The starting design is a nanobody that sits against a DUF943 domain-containing protein from Erwiniaceae, using all three CDR loops and part of its framework. The structures here are generated by a model, and every effect on binding is predicted from them rather than measured.

The target, possibly one domain of the full protein: MKKLPCLILIFTLLSVGHPFFYPTKLIGVHQPSDNVIVLIVDHFPWTKKGKISWWENNRSKIFNRLKFDKEKYFIFIYNTHYKKDSGTDQDSDLLCFEDMATEQNCISKENRPLIVWHYPDGHTEYETESLLRRFY

The starting binder: EVQLVESGGGLVQAGGSLRLSCAASGFTVSTSTMGWYRQAPGKQRVVVASILYNGKTVYPDSVKGRFTISRDNAKNTVYLQMNSLKPEDTAVYYCAKFSLDNYDFYRHWGQGTQVTVSS

This is the structural model for those sequences.
């Protein structure tokens, strides 16, 4: 009895393209300095393993588009969308990208599911805590 | 302490020119990403020129060909040359510095300088 409801739920999720099966979409790539890269994504994995696996599977493709310090770099991944800076106190926390020539060139910094740190000795560290939880 | 002081604003007739200056202290302009923004009354603050850390410049279509951002590294100063000014260019103009500190991104702002373009 318990197994039948679980099978129906799984089948329903697969049948309708549930959000759990949406692939991560890379929306934007920004390089504000020679060793800092910022990625804007949609539908980013919510598990630690899924986040890291996505980065490891996609980093070569992303790196082919960039000229950066390969010995020491930082990757910031935000799961969000672009919006306008209103110039109000509510927008004082936005991250805005000077390489965009449009008014919708800012993001909220609240949903940052992954930071990647790569060091000169070749090792890589990952931070998967949200920025908001880190300050509480 | 990062400080940005804008100057060179004022009243100018349409078709005229102005040069804004942003005197910087507490950091080195030559390797910083910086920009000029403007905000008209009742409107959102928008970027009008950027100079990236690597020296590349970026302009929106509304000012491309009329505005030029530049820097003088010896004076630690960023400029905005504004030519062929239009009444719709009337706004407060702000200089900004992009910053990353302890894995948090933010922007330092100047106090702004008023530019008024009369028809």
């Amino acid at each position: 009895m318990k197994k039948l409801p679980c099978l129906i739920l799984i089948f329903t999720l697969l049948s309708v393209g549930h959000p759990f099966f949406y692939p991560t979409k890379l929306i934007g790539v920004h390089q504000p300095s020679d060793n800092v890269i910022v990625l804007i994504v949609d539908h980013f994995p919510w598990t630690k393993k899924g986040k890291i696996s996505w980065w490891e599977n996609n980093r070569s493709k992303i790196f082919n588009r960039l000229k950066f310090d390969k010995e020491k770099y930082f990757i910031f991944i935000y799961n969000t969308h672009y919006k306008k800076d209103s110039g109000t106190d509510q927008d004082s926390d936005l991250l805005c990208f000077e390489d965009m020539a449009t008014e919708q060139n800012c993001i909220s910094k609240e949903n940052r599911p992954l930071i990647v740190w790569h060091y000169p000795d070749g090792h890589t560290e990952y931070e998967t805590e949200s920025l908001l939880r880190r300050f509480y | 302490e990062v400080q940005l002081v804008e100057s060179g604003g004022g009243l100018v007739q349409a078709g005229g020119s102005l040069r804004l200056s942003c005197a910087a202290s507490g950091f080195t302009v030559s390797t910083s990403t910086m920009g000029w923004y403007r905000q008209a009354p009742g409107k959102q603050r928008v970027v009008v020129a950027s100079i990236l850390y690597n020296g590349k410049t970026v302009y929106p279509d509304s000012v491309k060909g009329r505005f030029t951002i530049s820097r003088d590294n010896a004076k630690n100063t960023v400029y905005l040359q504004m030519n062929s000014l239009k009444p719709e260019d009337t706004a407060v103009y702000y200089c900004a510095k992009f910053s990353l500190d302890n894995y948090d991104f933010y922007r330092h702002w100047g106090q702004g300088t008023q530019v008024t373009v009369s028809s």

Numbering runs sequentially along each chain, with no antibody scheme. The binder's T33, Y37, S50, L52 and R107 gather around E98 in a target loop. In CDR3, L100, Y103 and F105 lie against hydrophobic side chains on the target's strands.

## Arginine in CDR1

Does T33->R strengthen or weaken the complex? It is predicted to weaken it greatly. The binder's T33 hydrogen-bonds to the backbone of target P32 and rests against E98. Arginine might seem a natural partner for that glutamate, yet the variant has no reliable binding pose, perhaps because the site is too cramped for it.

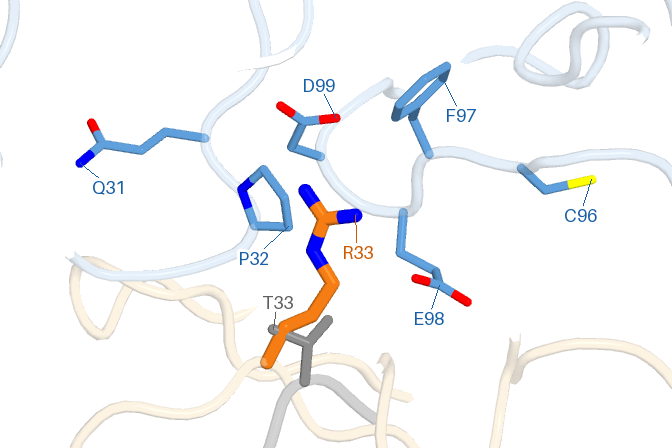
T33->R beside target P32 and E98, with the old side chain gray, the new one orange and target residues blue. Only one of the repeated predictions is pictured each time, with dashes for its possible hydrogen bonds; only those that persist from model to model count as bonds in the text.

## Around target E98

Gain, loss or no change from S50->N, L52->Y and R107->Y? A large predicted loss. In the starting binder, S50 hydrogen-bonds to the backbone of target E98, L52 lies against E98 and D99, and R107 forms a salt bridge with E98 while bonding to the C96 backbone. The variant cannot be placed with confidence. Added bulk and the missing positive charge are both plausible causes.

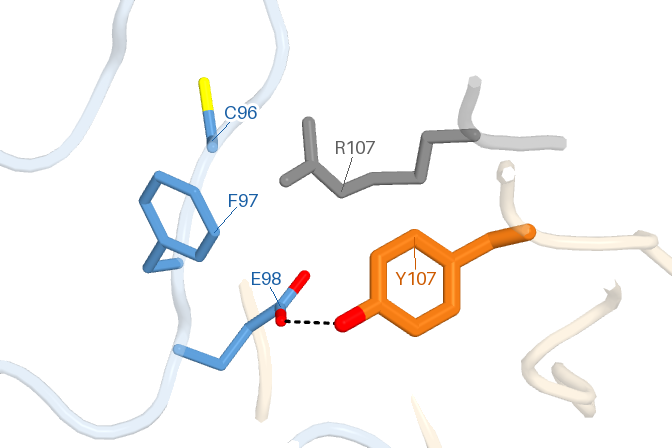
R107->Y beside target C96, F97 and E98.

## Alanine at 58

Could V58->A boost affinity for the target? No, predicted binding falls sharply. The binder's V58 touches target D99 and A101, and with alanine no convincing pose emerges. This modest CDR2 contact apparently needs more than a methyl group.

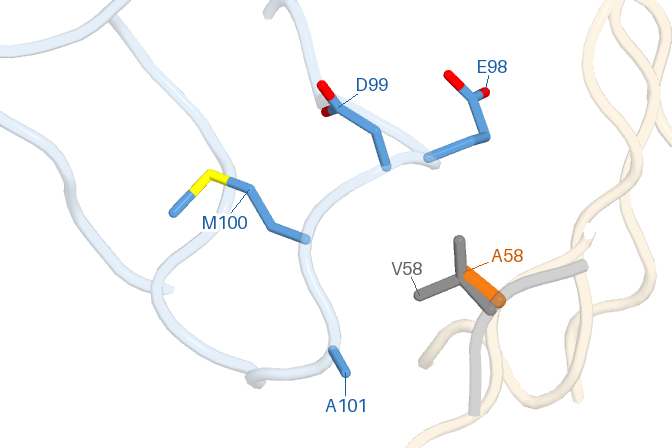
V58->A beside the target loop from E98 to A101.

## Positions 58, 103 and 105

Do V58->I, Y103->D and F105->Q tighten or loosen the complex? They loosen the modelled complex severely. Originally V58 meets target D99 and A101, Y103 leans on W117, and F105 covers V36, V38, F76, Y78 and L95. The variant finds no dependable pose. Polar side chains probably suit that hydrophobic surface poorly, though the isoleucine may share the blame.

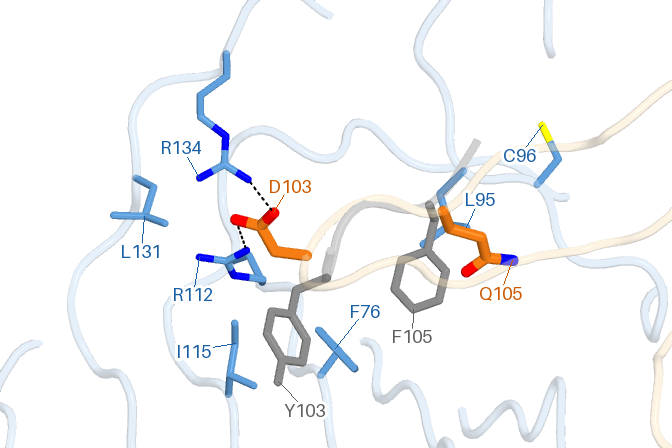
F105->Q and Y103->D near target F76, L95, R112 and I115.

## Positions 56, 102 and 103

Is it gain, loss or no change with K56->R, N102->G and Y103->F? A predicted gain, and this variant replaces the starting design as the running best. F103 keeps the tyrosine's backbone hydrogen bond to target R112 and its contact with W117, and adds F76 and I115. R56 grazes target D99, where lysine had no lasting contact, and position 102 has no steady partner before or after. Binder R107 loses its bond to the target's C96 backbone. Broader hydrophobic packing is a reasonable explanation, but no single mutation can be credited.

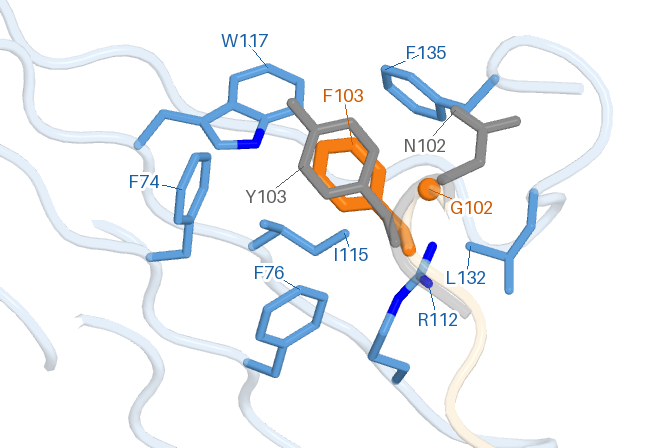
Y103->F and N102->G near target F76, R112, I115 and W117.

## Asparagine at 56

Could R56->N improve binding? No, it is expected to stay about level, and the running best keeps R56. Asparagine gives up the arginine's faint touch on target D99, which suggests that this contact contributes little.

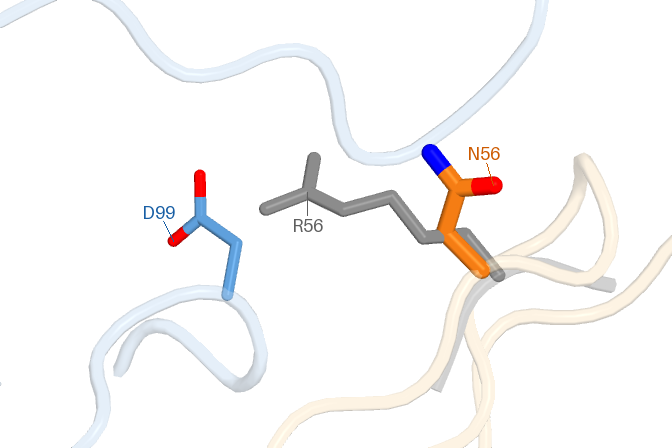
R56->N beside target D99.

## A ring in CDR1

Does T33->F make the complex stronger or weaker? Far weaker, by prediction. Threonine fits against target P32 and E98, whereas phenylalanine leaves the binder without a credible pose. Like arginine, it is much larger and lacks the hydroxyl, so a snug site for a small polar residue looks likely.

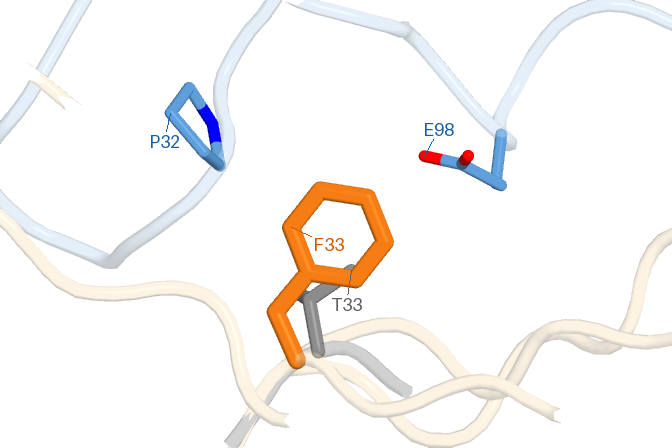
T33->F beside target P32 and E98.

## Serine at 101

Gain, loss or no change from D101->S? Essentially no computed change, so D101 stays. Neither side chain holds a steady contact with the target, which may be why removing the charge matters so little.

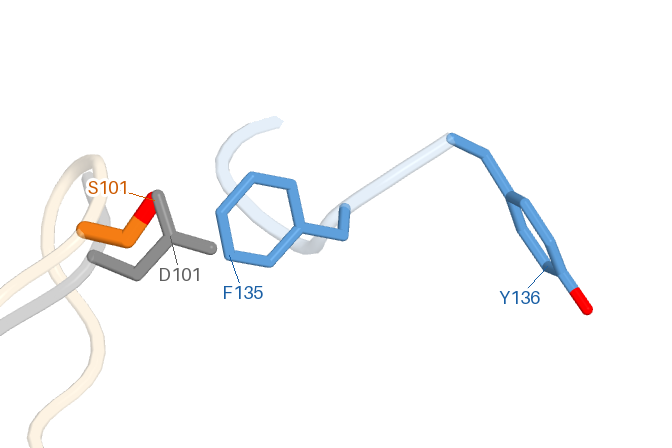
D101->S with target F135 and Y136.

## Positions 53 and 105

Could Y53->F with F105->L raise affinity? Yes, predicted binding improves, and both mutations join the running best. F53 loses the tyrosine's hydrogen bond to target Q31 but still lies along Q31 to D34. L105 keeps target V36, F76 and L95 and its backbone bond to K109, while letting go of V38 and Y78. Nearby, binder L100 trades target V36 for F74. These contacts do not readily explain the gain, and either mutation could be responsible.

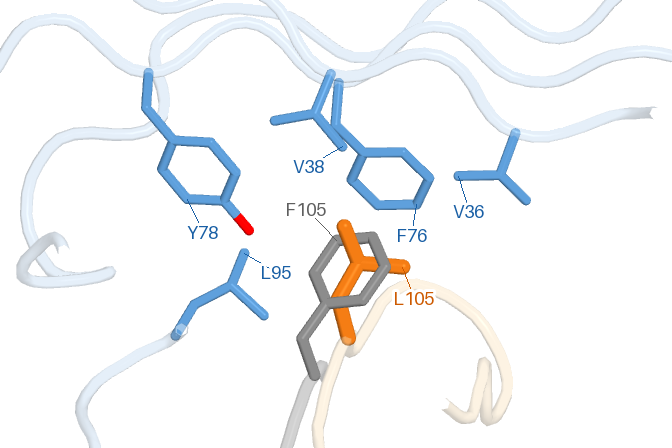
F105->L among target V36, V38, F76, Y78 and L95.

## Arginine at 103

Does F103->R strengthen or weaken the complex? It strengthens the modelled complex and enters the running best. At this stage F103 rests on target I115 and W117. Arginine keeps both, extends to L131 and E127, and forms a salt bridge with E127. The backbone hydrogen bond to target R112 also reappears, while binder L105 loses touch with V36.

Why would a charged residue suit a hydrophobic patch? Arginine's long hydrocarbon stem can lie on nonpolar side chains while its tip reaches an acid beyond them, and that is probably its advantage here.

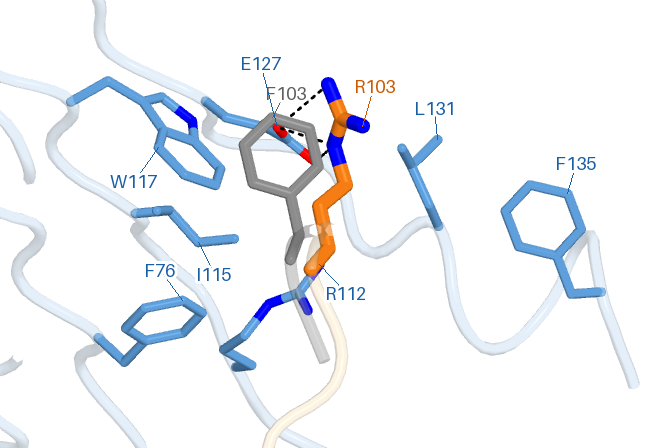
F103->R among target R112, I115, W117, E127 and L131.

## Positions 52 and 102

Do L52->K and G102->V bring gain, loss or no change? A heavy predicted loss. L52 lies against target E98 and D99, and G102 by now brushes F76 and W117. With both replaced, no trustworthy pose appears, despite the acids available to lysine. Lysine may pack less well than leucine, or valine may crowd or stiffen CDR3.

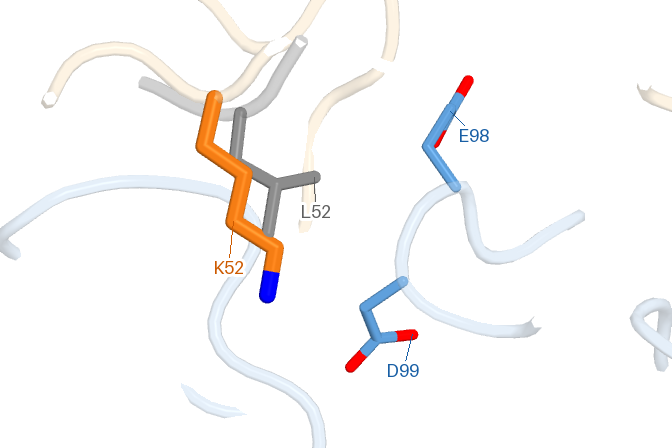
L52->K beside target E98 and D99, with the variant laid onto the earlier design's pose.

## Positions 52, 102 and 105

Could L52->S, G102->N and L105->F boost binding? No, it is expected to drop steeply. S52 loses the leucine's hold on target E98 and D99, while N102 skims F76 and W117 as glycine did. F105 regains V36, V38 and Y78 but loses its backbone bond to K109.

Elsewhere, binder T33 engages target P32 more fully and Y37 bonds to E98, but framework Q39 and Q44 lose contacts with target K84 and S86. The lost packing at 52 is a plausible cause, though it is not tested alone.

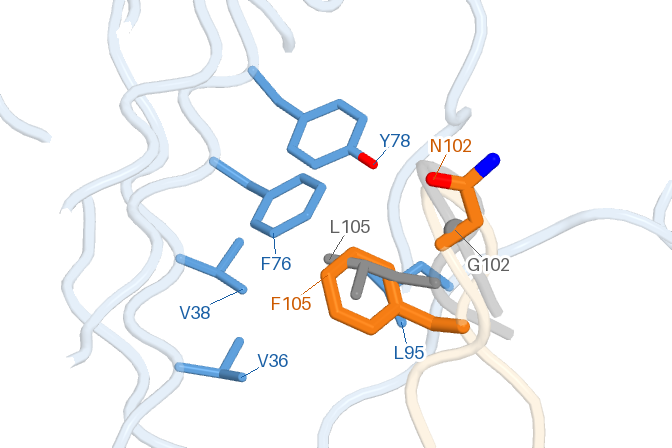
L105->F and G102->N with target V36, V38, F76, Y78 and L95.

## Positions 33 and 105

Do T33->S and L105->F tighten or loosen the complex? They are predicted to loosen it greatly. S33 keeps the hydrogen bond to target P32 but, lacking threonine's methyl, no longer touches E98. F105 adds V36, V38 and Y78 to the leucine's contacts. Binder Y37 gains a bond to E98, while Q39, Q44 and R45 lose contacts along target K84 to S86.

Both returns to phenylalanine thus coincide with lost framework contacts. The ring may subtly reseat the binder, but other mutations accompany it each time.

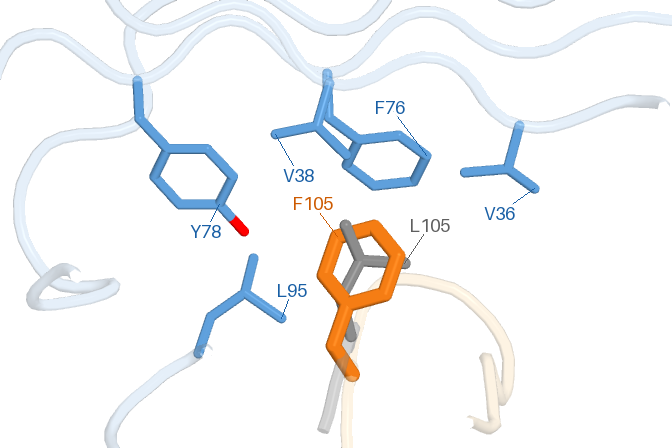
L105->F among target V36, V38, F76, Y78 and L95.

## Serine at 105

Gain, loss or no change from L105->S? A large computed loss. Serine still touches target L95 and finds a hydrogen bond to the C96 backbone, but the leucine's contacts with F76 and K109 disappear and the binder shifts. Binder Y37 and F98 pick up target E98, and L100 meets P32, while T33, Q39 and Q44 lose links to target P32, S86 and K84, respectively. A hydrophobic side chain at 105 seems to help seat the whole binder.

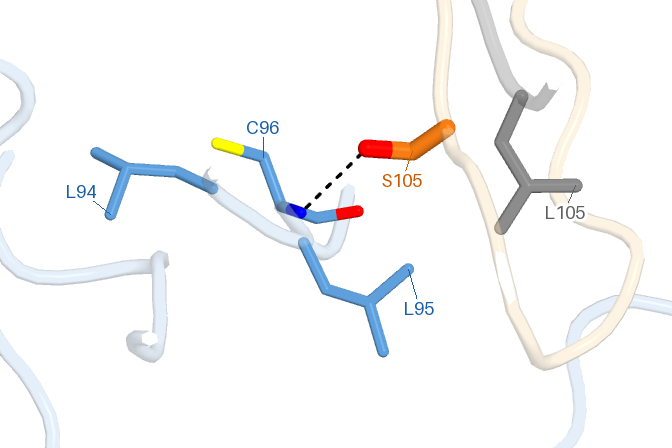
L105->S beside target L94, L95 and C96, with the old binder laid onto the new pose.

## Positions 33 and 50

Could T33->S with S50->G increase affinity? No, predicted affinity is far lower. T33 and S50 both press against target E98, and they hydrogen-bond to the backbones of P32 and E98, respectively. The variant has no well-defined pose. Trimming both probably leaves this target loop poorly supported.

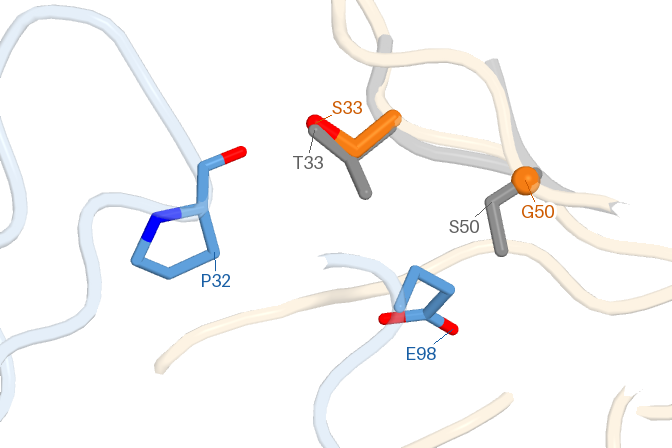
T33->S and S50->G beside target P32 and E98, with the variant laid onto the earlier design's pose.

## Along CDR3

Do F98->L, D104->P and R107->G strengthen or weaken the complex? They weaken it severely in the prediction. Binder F98 rests on target P32, while D104 and R107 form salt bridges with target K109 and E98. The variant cannot be reliably positioned. It removes both charges, and proline and glycine may also reshape the loop, so the causes cannot be separated.

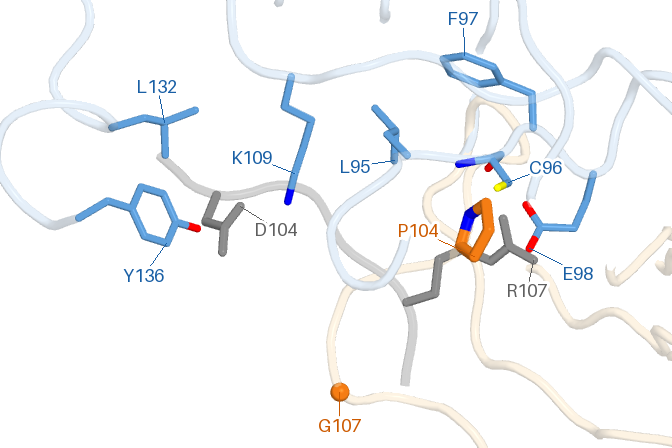
R107->G and D104->P near target C96, E98 and K109, with the variant laid onto the earlier design's pose.

## What this target wants

The best design overall is the variant that introduces F103->R: EVQLVESGGGLVQAGGSLRLSCAASGFTVSTSTMGWYRQAPGKQRVVVASILFNGRTVYPDSVKGRFTISRDNAKNTVYLQMNSLKPEDTAVYYCAKFSLDGRDLYRHWGQGTQVTVSS

Relative to the start it carries Y53->F, K56->R, N102->G, Y103->R and F105->L. Its predicted binding is far better, with moderate confidence in the modelled interface.

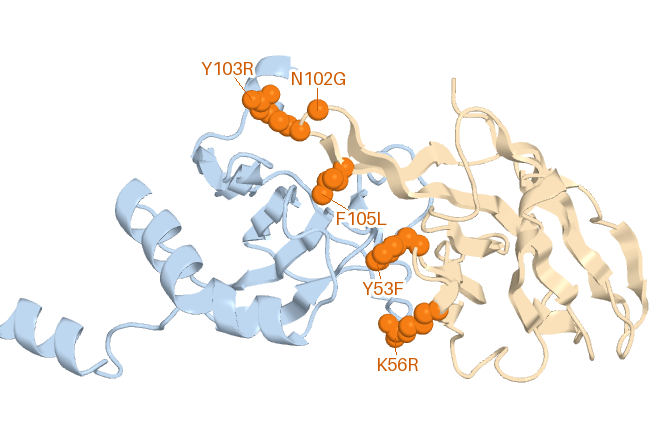
The whole final complex, with the target pale blue, the binder pale orange and side chains that differ from the start as orange spheres.

Around the target's E98 loop, the predictions favor the binder's original residues: small, polar T33 and S50, aliphatic L52 and V58, and positively charged R107. Binder F53 and F98 lay rings against the P32 loop, while framework Q39, Q44 and R45 hold target K84 to G87.

On the target's strands, they favor a hydrophobic residue at 105, with leucine in the best design, and arginine at 103 to cross I115 and W117 and pair with E127. That arginine is the only gain traced to a single mutation. Between them, binder D104 pairs with target K109.

Binder positions 56 and 101 appear tolerant of the changes tried. The predictions argue against bulk at 33, alanine at 58 and a small polar residue at 105, and, less directly, against combinations that remove salt bridges or thin the packing around target E98.